# Fitting a helical minibinder to general stress protein 17o

The starting design is an 85-residue helical minibinder directed at general stress protein 17o from Bacteroidota.

Target sequence: MQQDIQLVLTVLLTGVISLSKAKTGETTVIAQVSIGQLDNGGFGLAVELDVNIPGVSIEEAQALTDQAHQICPYSNATRGNIEVKLAVTNN

Starting design: SPLDALIKAREKDLKQMAKFAEKIEKVLDKKGGDDSDVEKVFEELLDSTDNDNVKRFLKFFKELFDKMDKDEFKEMLRALRAAPQ

Predicted starting complex, target first:
């Protein structure tokens, strides 16, 4: 699960960066998956994604990540008690 | 368990996307630059599925194919095929 999420988001982010023509350093994605009570009060999966995109403003890094996230199947699960939190940096 | 069902549904989506990525890559390898064959494969694959996650993926990859360096595009397809089997 964690490695799959990291791979897919990394591939999608690479594509989004290429389309935007942004000049970035090496991007990294780290996923942390836990099981427990979600913010909605239900029980399920909590996914925290730490995305680092060097070489652009934090606003652009967030926008690139949001675009990739919208395409990712793990991120668009509105059924099945999955919650995803994104933490974006530009170090 | 219900959680296992969620995990399996997303793994199924990934396997389908990886299978489609393989088909697209093979067309690219056979015809080294014949864009019309790749376009036909994208259309065929889009028609072959009702899965919204897979369709969204295909539409994004079609845009990448149209706009991205072809060698980079092929490496992305290969990375997706290397996803957990």

The binder's first helix runs along the target with L3 against target G44 and L45, R10 and M17 at the loop carrying target P73, and L14 near target V8. From the third helix, F60 and L64 cover a nonpolar helical face around target G15 and L19, while R56 hydrogen-bonds to the backbone of target Q70. The fourth helix brings M76 to target V11 and G15.

All structures and binding effects here come from evaluating computer-modelled interfaces, and none is measured.

## 1. L80M

With L80M, predicted binding is unchanged. Leucine in the fourth helix only grazes target V8, whereas the longer methionine rests against V11. The new contact brings no evident gain, and the starting design is kept.

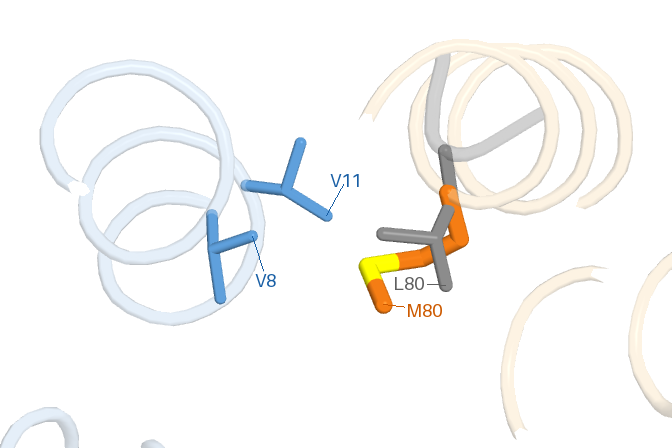
L80M near target V8 and V11, with the old side chain gray, the new one orange and target residues blue. Dashes in these pictures mark polar contacts in a single prediction; some don't hold up in repeat predictions, and the text doesn't count them.

## 2. L14F/N53L/F60T

The predicted effect of L14F/N53L/F60T is negative. Originally, binder L14 touches target D4, V8 and Y74, N53 meets P73, and F60 spreads over L12, G15, V16, L19 and I71. The variant cannot be placed reliably. Small, polar threonine seems ill suited to that nonpolar patch, but the substitutions cannot be judged separately.

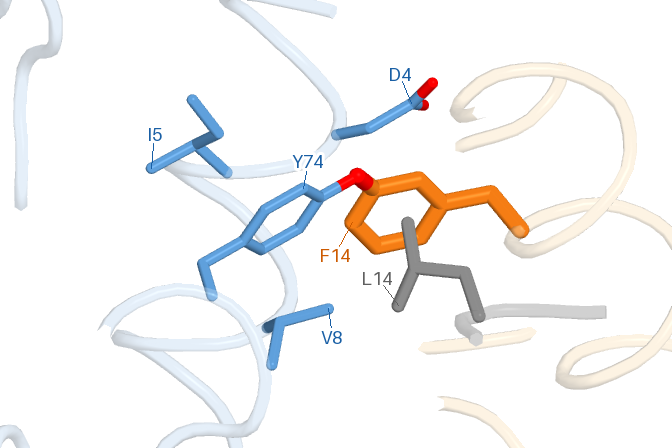
L14F with target D4, I5, V8 and Y74.

## 3. F60W/E63I/K67L

F60W/E63I/K67L is predicted to bind more weakly. All three original third-helix residues touch target L19, and their replacements yield no dependable model of the complex. Tryptophan might crowd the site, or losing two charges might disturb the helix. Adding hydrophobic surface evidently does not guarantee a fit.

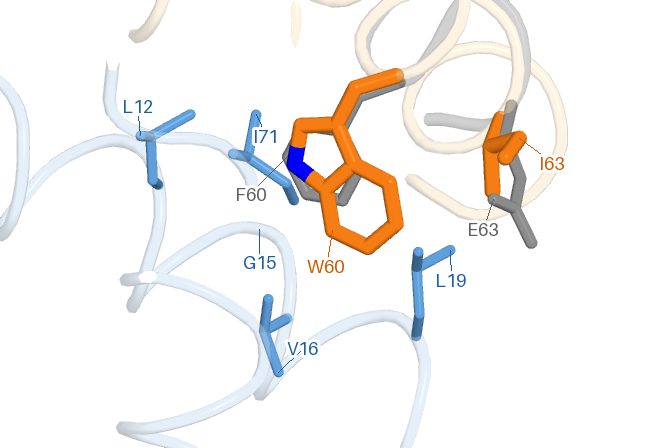
F60W and E63I, laid onto the earlier design's pose, with target L12, G15, V16, L19 and I71.

## 4. F60V

F60V alone reduces predicted binding and leaves the binder's placement uncertain. Target G15 has no side chain, so a broad ring can lie close to the helix there while reaching L12, L19 and I71. Valine is probably too short to span this patch.

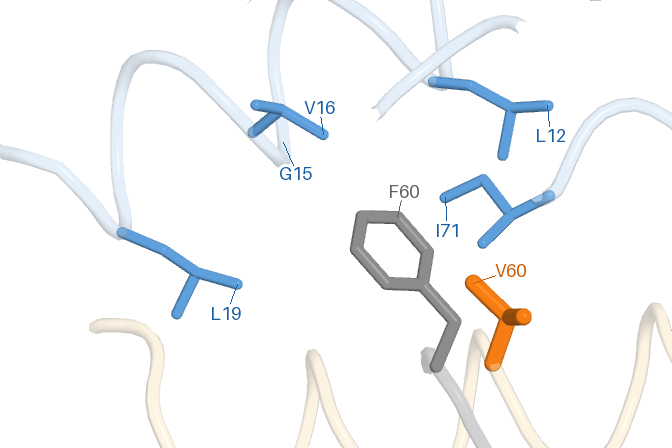
F60V with target L12, G15, V16, L19 and I71.

## 5. L3Y/M17Q/R56A

Predicted binding is sharply reduced by L3Y/M17Q/R56A. These substitutions alter the binder's contacts with target G44 and L45, with P73, and with Q70 and I71, respectively. Alanine cannot make arginine's side-chain hydrogen bond, but without a trustworthy structure or single substitutions, the loss cannot be assigned.

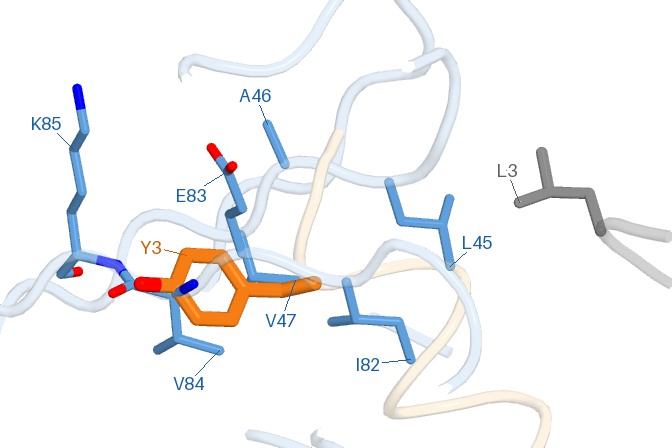
L3Y, laid onto the earlier design's pose, near target L45, V47 and I82.

## 6. R10I

R10I is predicted to bind more tightly. Arginine in the first helix hydrogen-bonds to the backbone of target P73 and leans on Y74. Isoleucine gives up the bond, keeps Y74 and adds target M1, although binder L14 loses touch with Y74. A compact nonpolar group plausibly suits methionine and an aromatic ring better than a flexible, charged one. This becomes the best design so far.

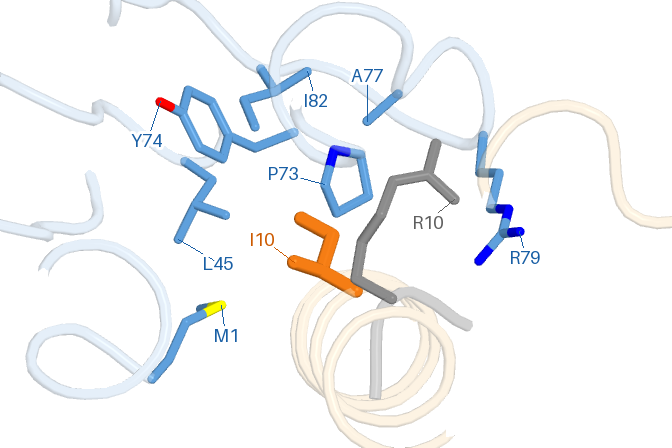
R10I among target residues including M1, P73 and Y74.

## 7. P2S

P2S leaves predicted binding unchanged. Neither residue at the start of the first helix holds a lasting contact with the target. Neighbouring binder L3 picks up target F43 without apparent benefit, and proline stays.

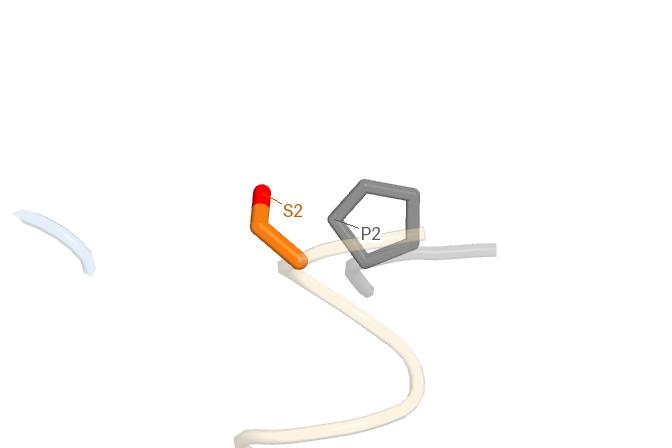
P2S, with no target residue close enough to be drawn.

## 8. L80V

The predicted effect of L80V is neutral. In the best design so far, binder L80 contacts target V8. Valine meets V11 instead, and binder F60 loses target V16. One nonpolar contact seems to stand in for another at position 80, and leucine is retained.

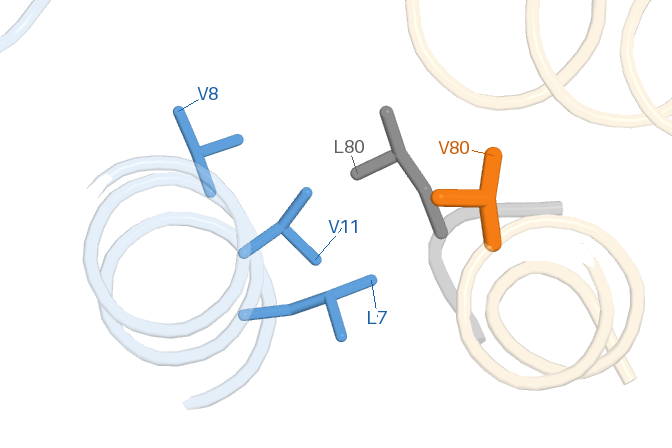
L80V with target L7, V8 and V11.

## 9. N53L

N53L is predicted to bind about as well as the best design so far. Here binder N53 touches target P73 and hydrogen-bonds to N76, while leucine lies against C72 and P73. Extra nonpolar contact may offset the lost bond. The substitution is not adopted.

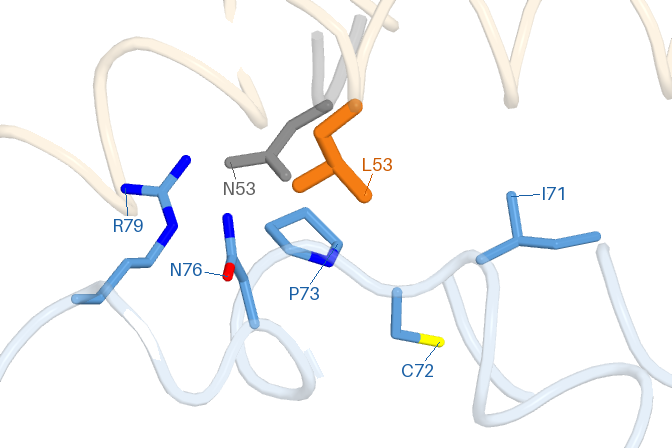
N53L with target I71, C72, P73, N76 and R79.

## 10. Q85A

Predicted binding is unchanged with Q85A. The binder's terminal glutamine only brushes target Q3 and D4, and alanine makes no stable contact. Binder L3 again gains target F43. The tail appears to contribute little, and it stays as it is.

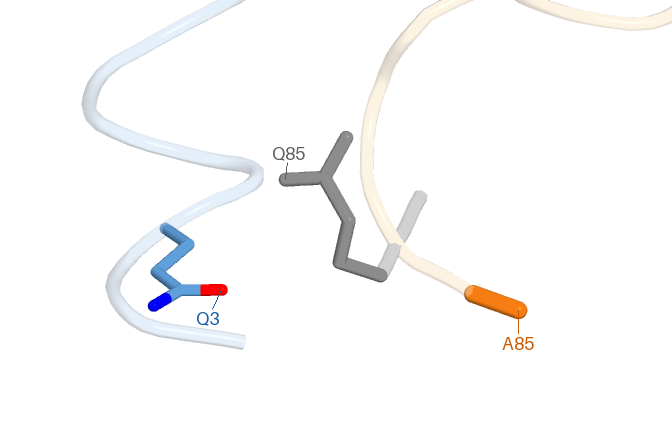
Q85A near target Q3.

## 11. F60I

For F60I, the predicted effect is strongly negative. Phenylalanine covers target L12, G15, V16 and I71, but isoleucine gives no reliable arrangement of the two proteins. Like valine, it is hydrophobic but branches next to the backbone and lacks a flat ring, which suggests that reach and shape matter here.

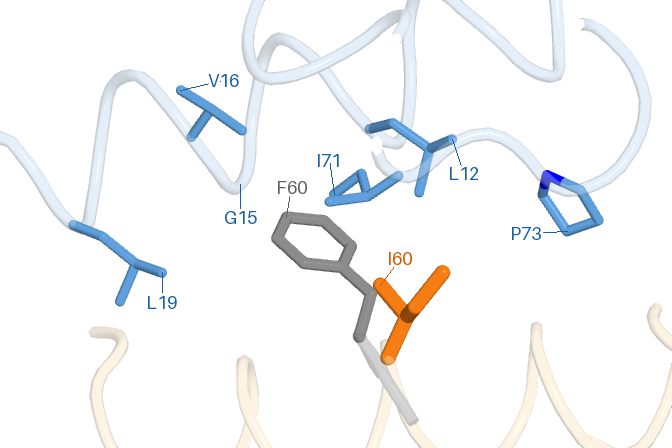
F60I with target L12, G15, V16, L19, I71 and P73.

## 12. N53H/F57E/F60I

N53H/F57E/F60I is predicted to bind far more weakly, and its position on the target is unresolved. It replaces the binder's asparagine at target P73 and N76 and both rings touching target L12. Glutamate would be an awkward neighbour for leucine, but F60I alone already causes a large loss, so the other effects remain unknown.

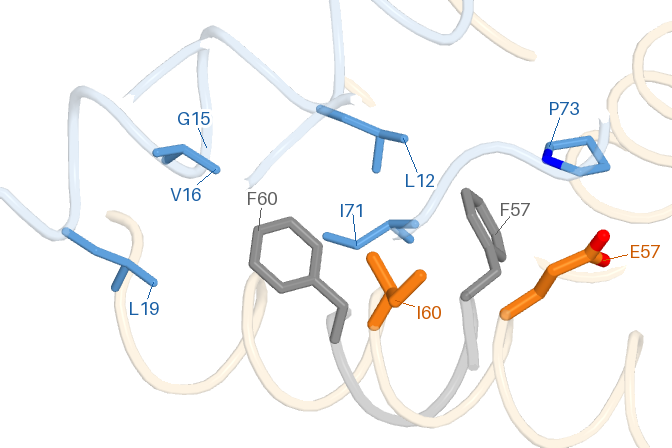
F60I and F57E, laid onto the earlier design's pose, near target L12, G15, V16 and I71.

## 13. I7L

I7L makes no difference to predicted binding. Both first-helix side chains touch target M1, with leucine exchanging L45 for I5. Elsewhere, binder L3 gains target V33, N53 gains target Y74, and F60 loses target V16. These shifts appear to balance, and isoleucine remains.

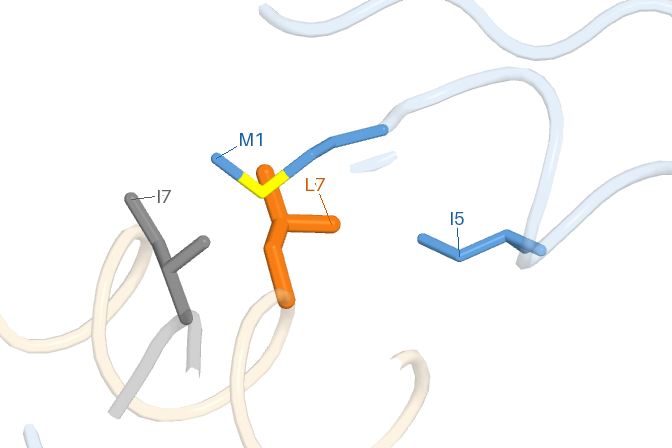
I7L with target M1 and I5, the old binder laid onto the new pose.

## 14. L6G

With L6G, the predicted effect is neutral. Binder L6 lies against target L45 and R79, whereas glycine just skims I82, and binder L14 also loses target D4. The contacts do not explain why removing a whole side chain is tolerated. Leucine is kept.

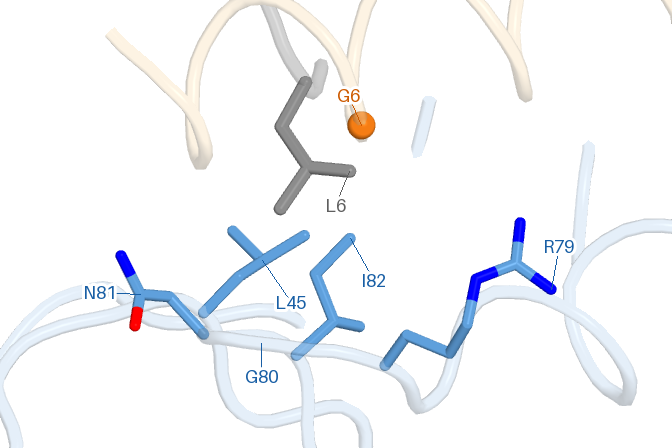
L6G with target L45, R79, G80, N81 and I82.

## 15. A9R

Predicted binding holds steady with A9R. Binder A9 makes a backbone hydrogen bond to target R79, while arginine has only a glancing contact with target Y74. The long, charged side chain seems to find no useful partner and is not carried forward.

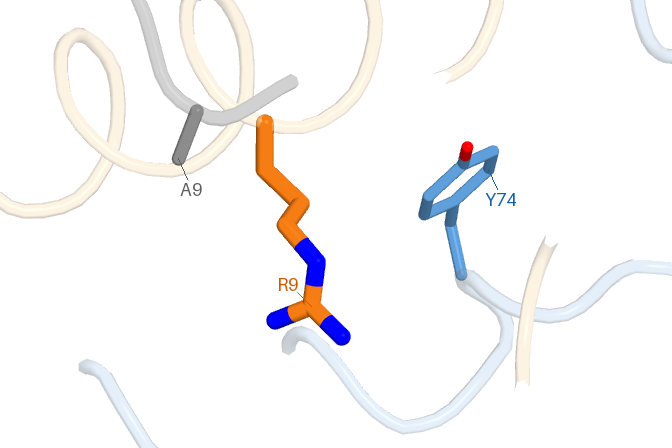
A9R near target Y74, the old binder laid onto the new pose.

## 16. L80M

L80M, now combined with R10I, improves predicted binding. Leucine contacts target V8, and methionine keeps V8 while adding V11. In variants 1 and 8, the replacement met only V11, so bridging both valines may be what counts. The contacts do not show why methionine reaches both in this background. This is the new best design so far.

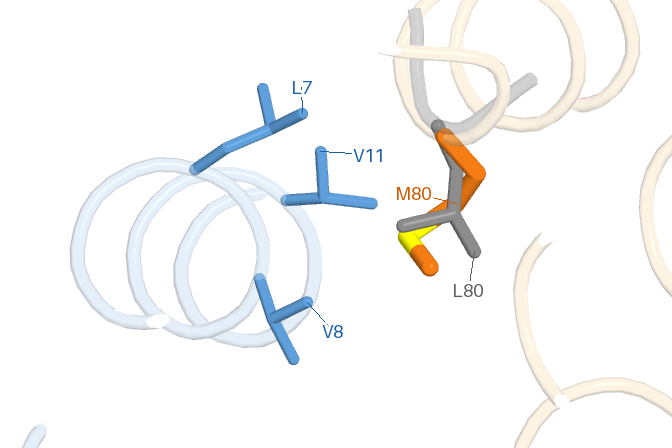
L80M with target L7, V8 and V11.

## 17. E43D/M76L/A82M

The predicted effect of E43D/M76L/A82M is positive, and all three are carried forward. Binder position 43, in the second helix, makes no persistent target contact, and loop position 82 only grazes target L7 before and after. Binder L76 keeps methionine's contacts with target V11 and T14 but loses G15. Binder L14 also loses target D4, and F57 loses target L12. These contacts do not account for the gain, and no single substitution can be credited.

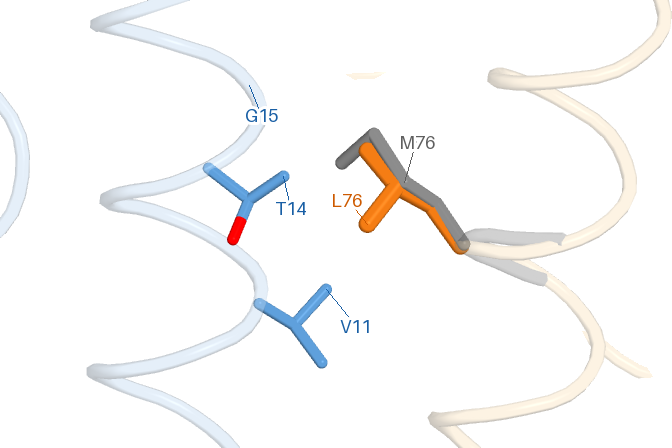
M76L with target V11, T14 and G15.

## The resulting design and what the target favors

The best design overall carries R10I/E43D/M76L/L80M/A82M. It is predicted to bind far more tightly than the starting design, with a confidently modelled interface.

Final design: SPLDALIKAIEKDLKQMAKFAEKIEKVLDKKGGDDSDVEKVFDELLDSTDNDNVKRFLKFFKELFDKMDKDEFKELLRAMRMAPQ

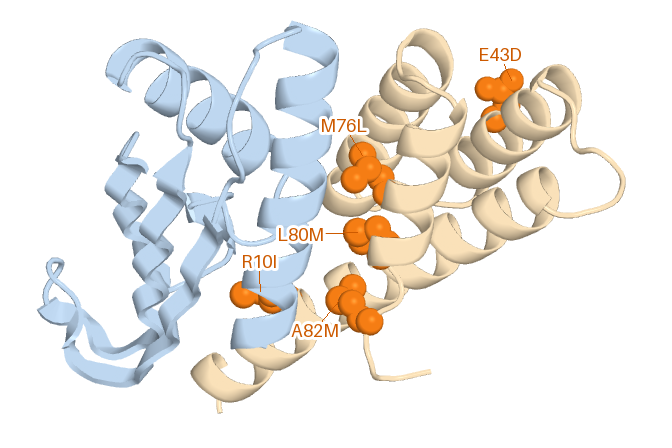
The final complex, with the target pale blue, the binder pale orange and side chains that differ from the start as orange spheres.

The predictions favor nonpolar side chains shaped to the target's surface. The clearest preference is phenylalanine at binder position 60, covering target L12, G15, V16, L19 and I71. Binder position 10 favors isoleucine over arginine against target M1 and Y74. With that in place, position 80 favors methionine, spanning target V8 and V11, beside the binder's F61 and L76.

The modelled interface also rests on binder L3 against target I35 and F43 to L45, L14 and M17 against target P73, and L64 against target G15 and L19. Polar support comes from binder R56, hydrogen-bonded to the backbone of target Q70 to C72, and from binder D13, in a salt bridge with target R79. None of these binder positions was varied alone. Positions 2, 6, 7, 9, 53 and 85 each tolerate the one substitution tested on its own.

Above all, the predictions argue against short, branched residues at binder position 60, and every variant lacking that phenylalanine fares worse. They also advise against changing L3, M17 and R56 together.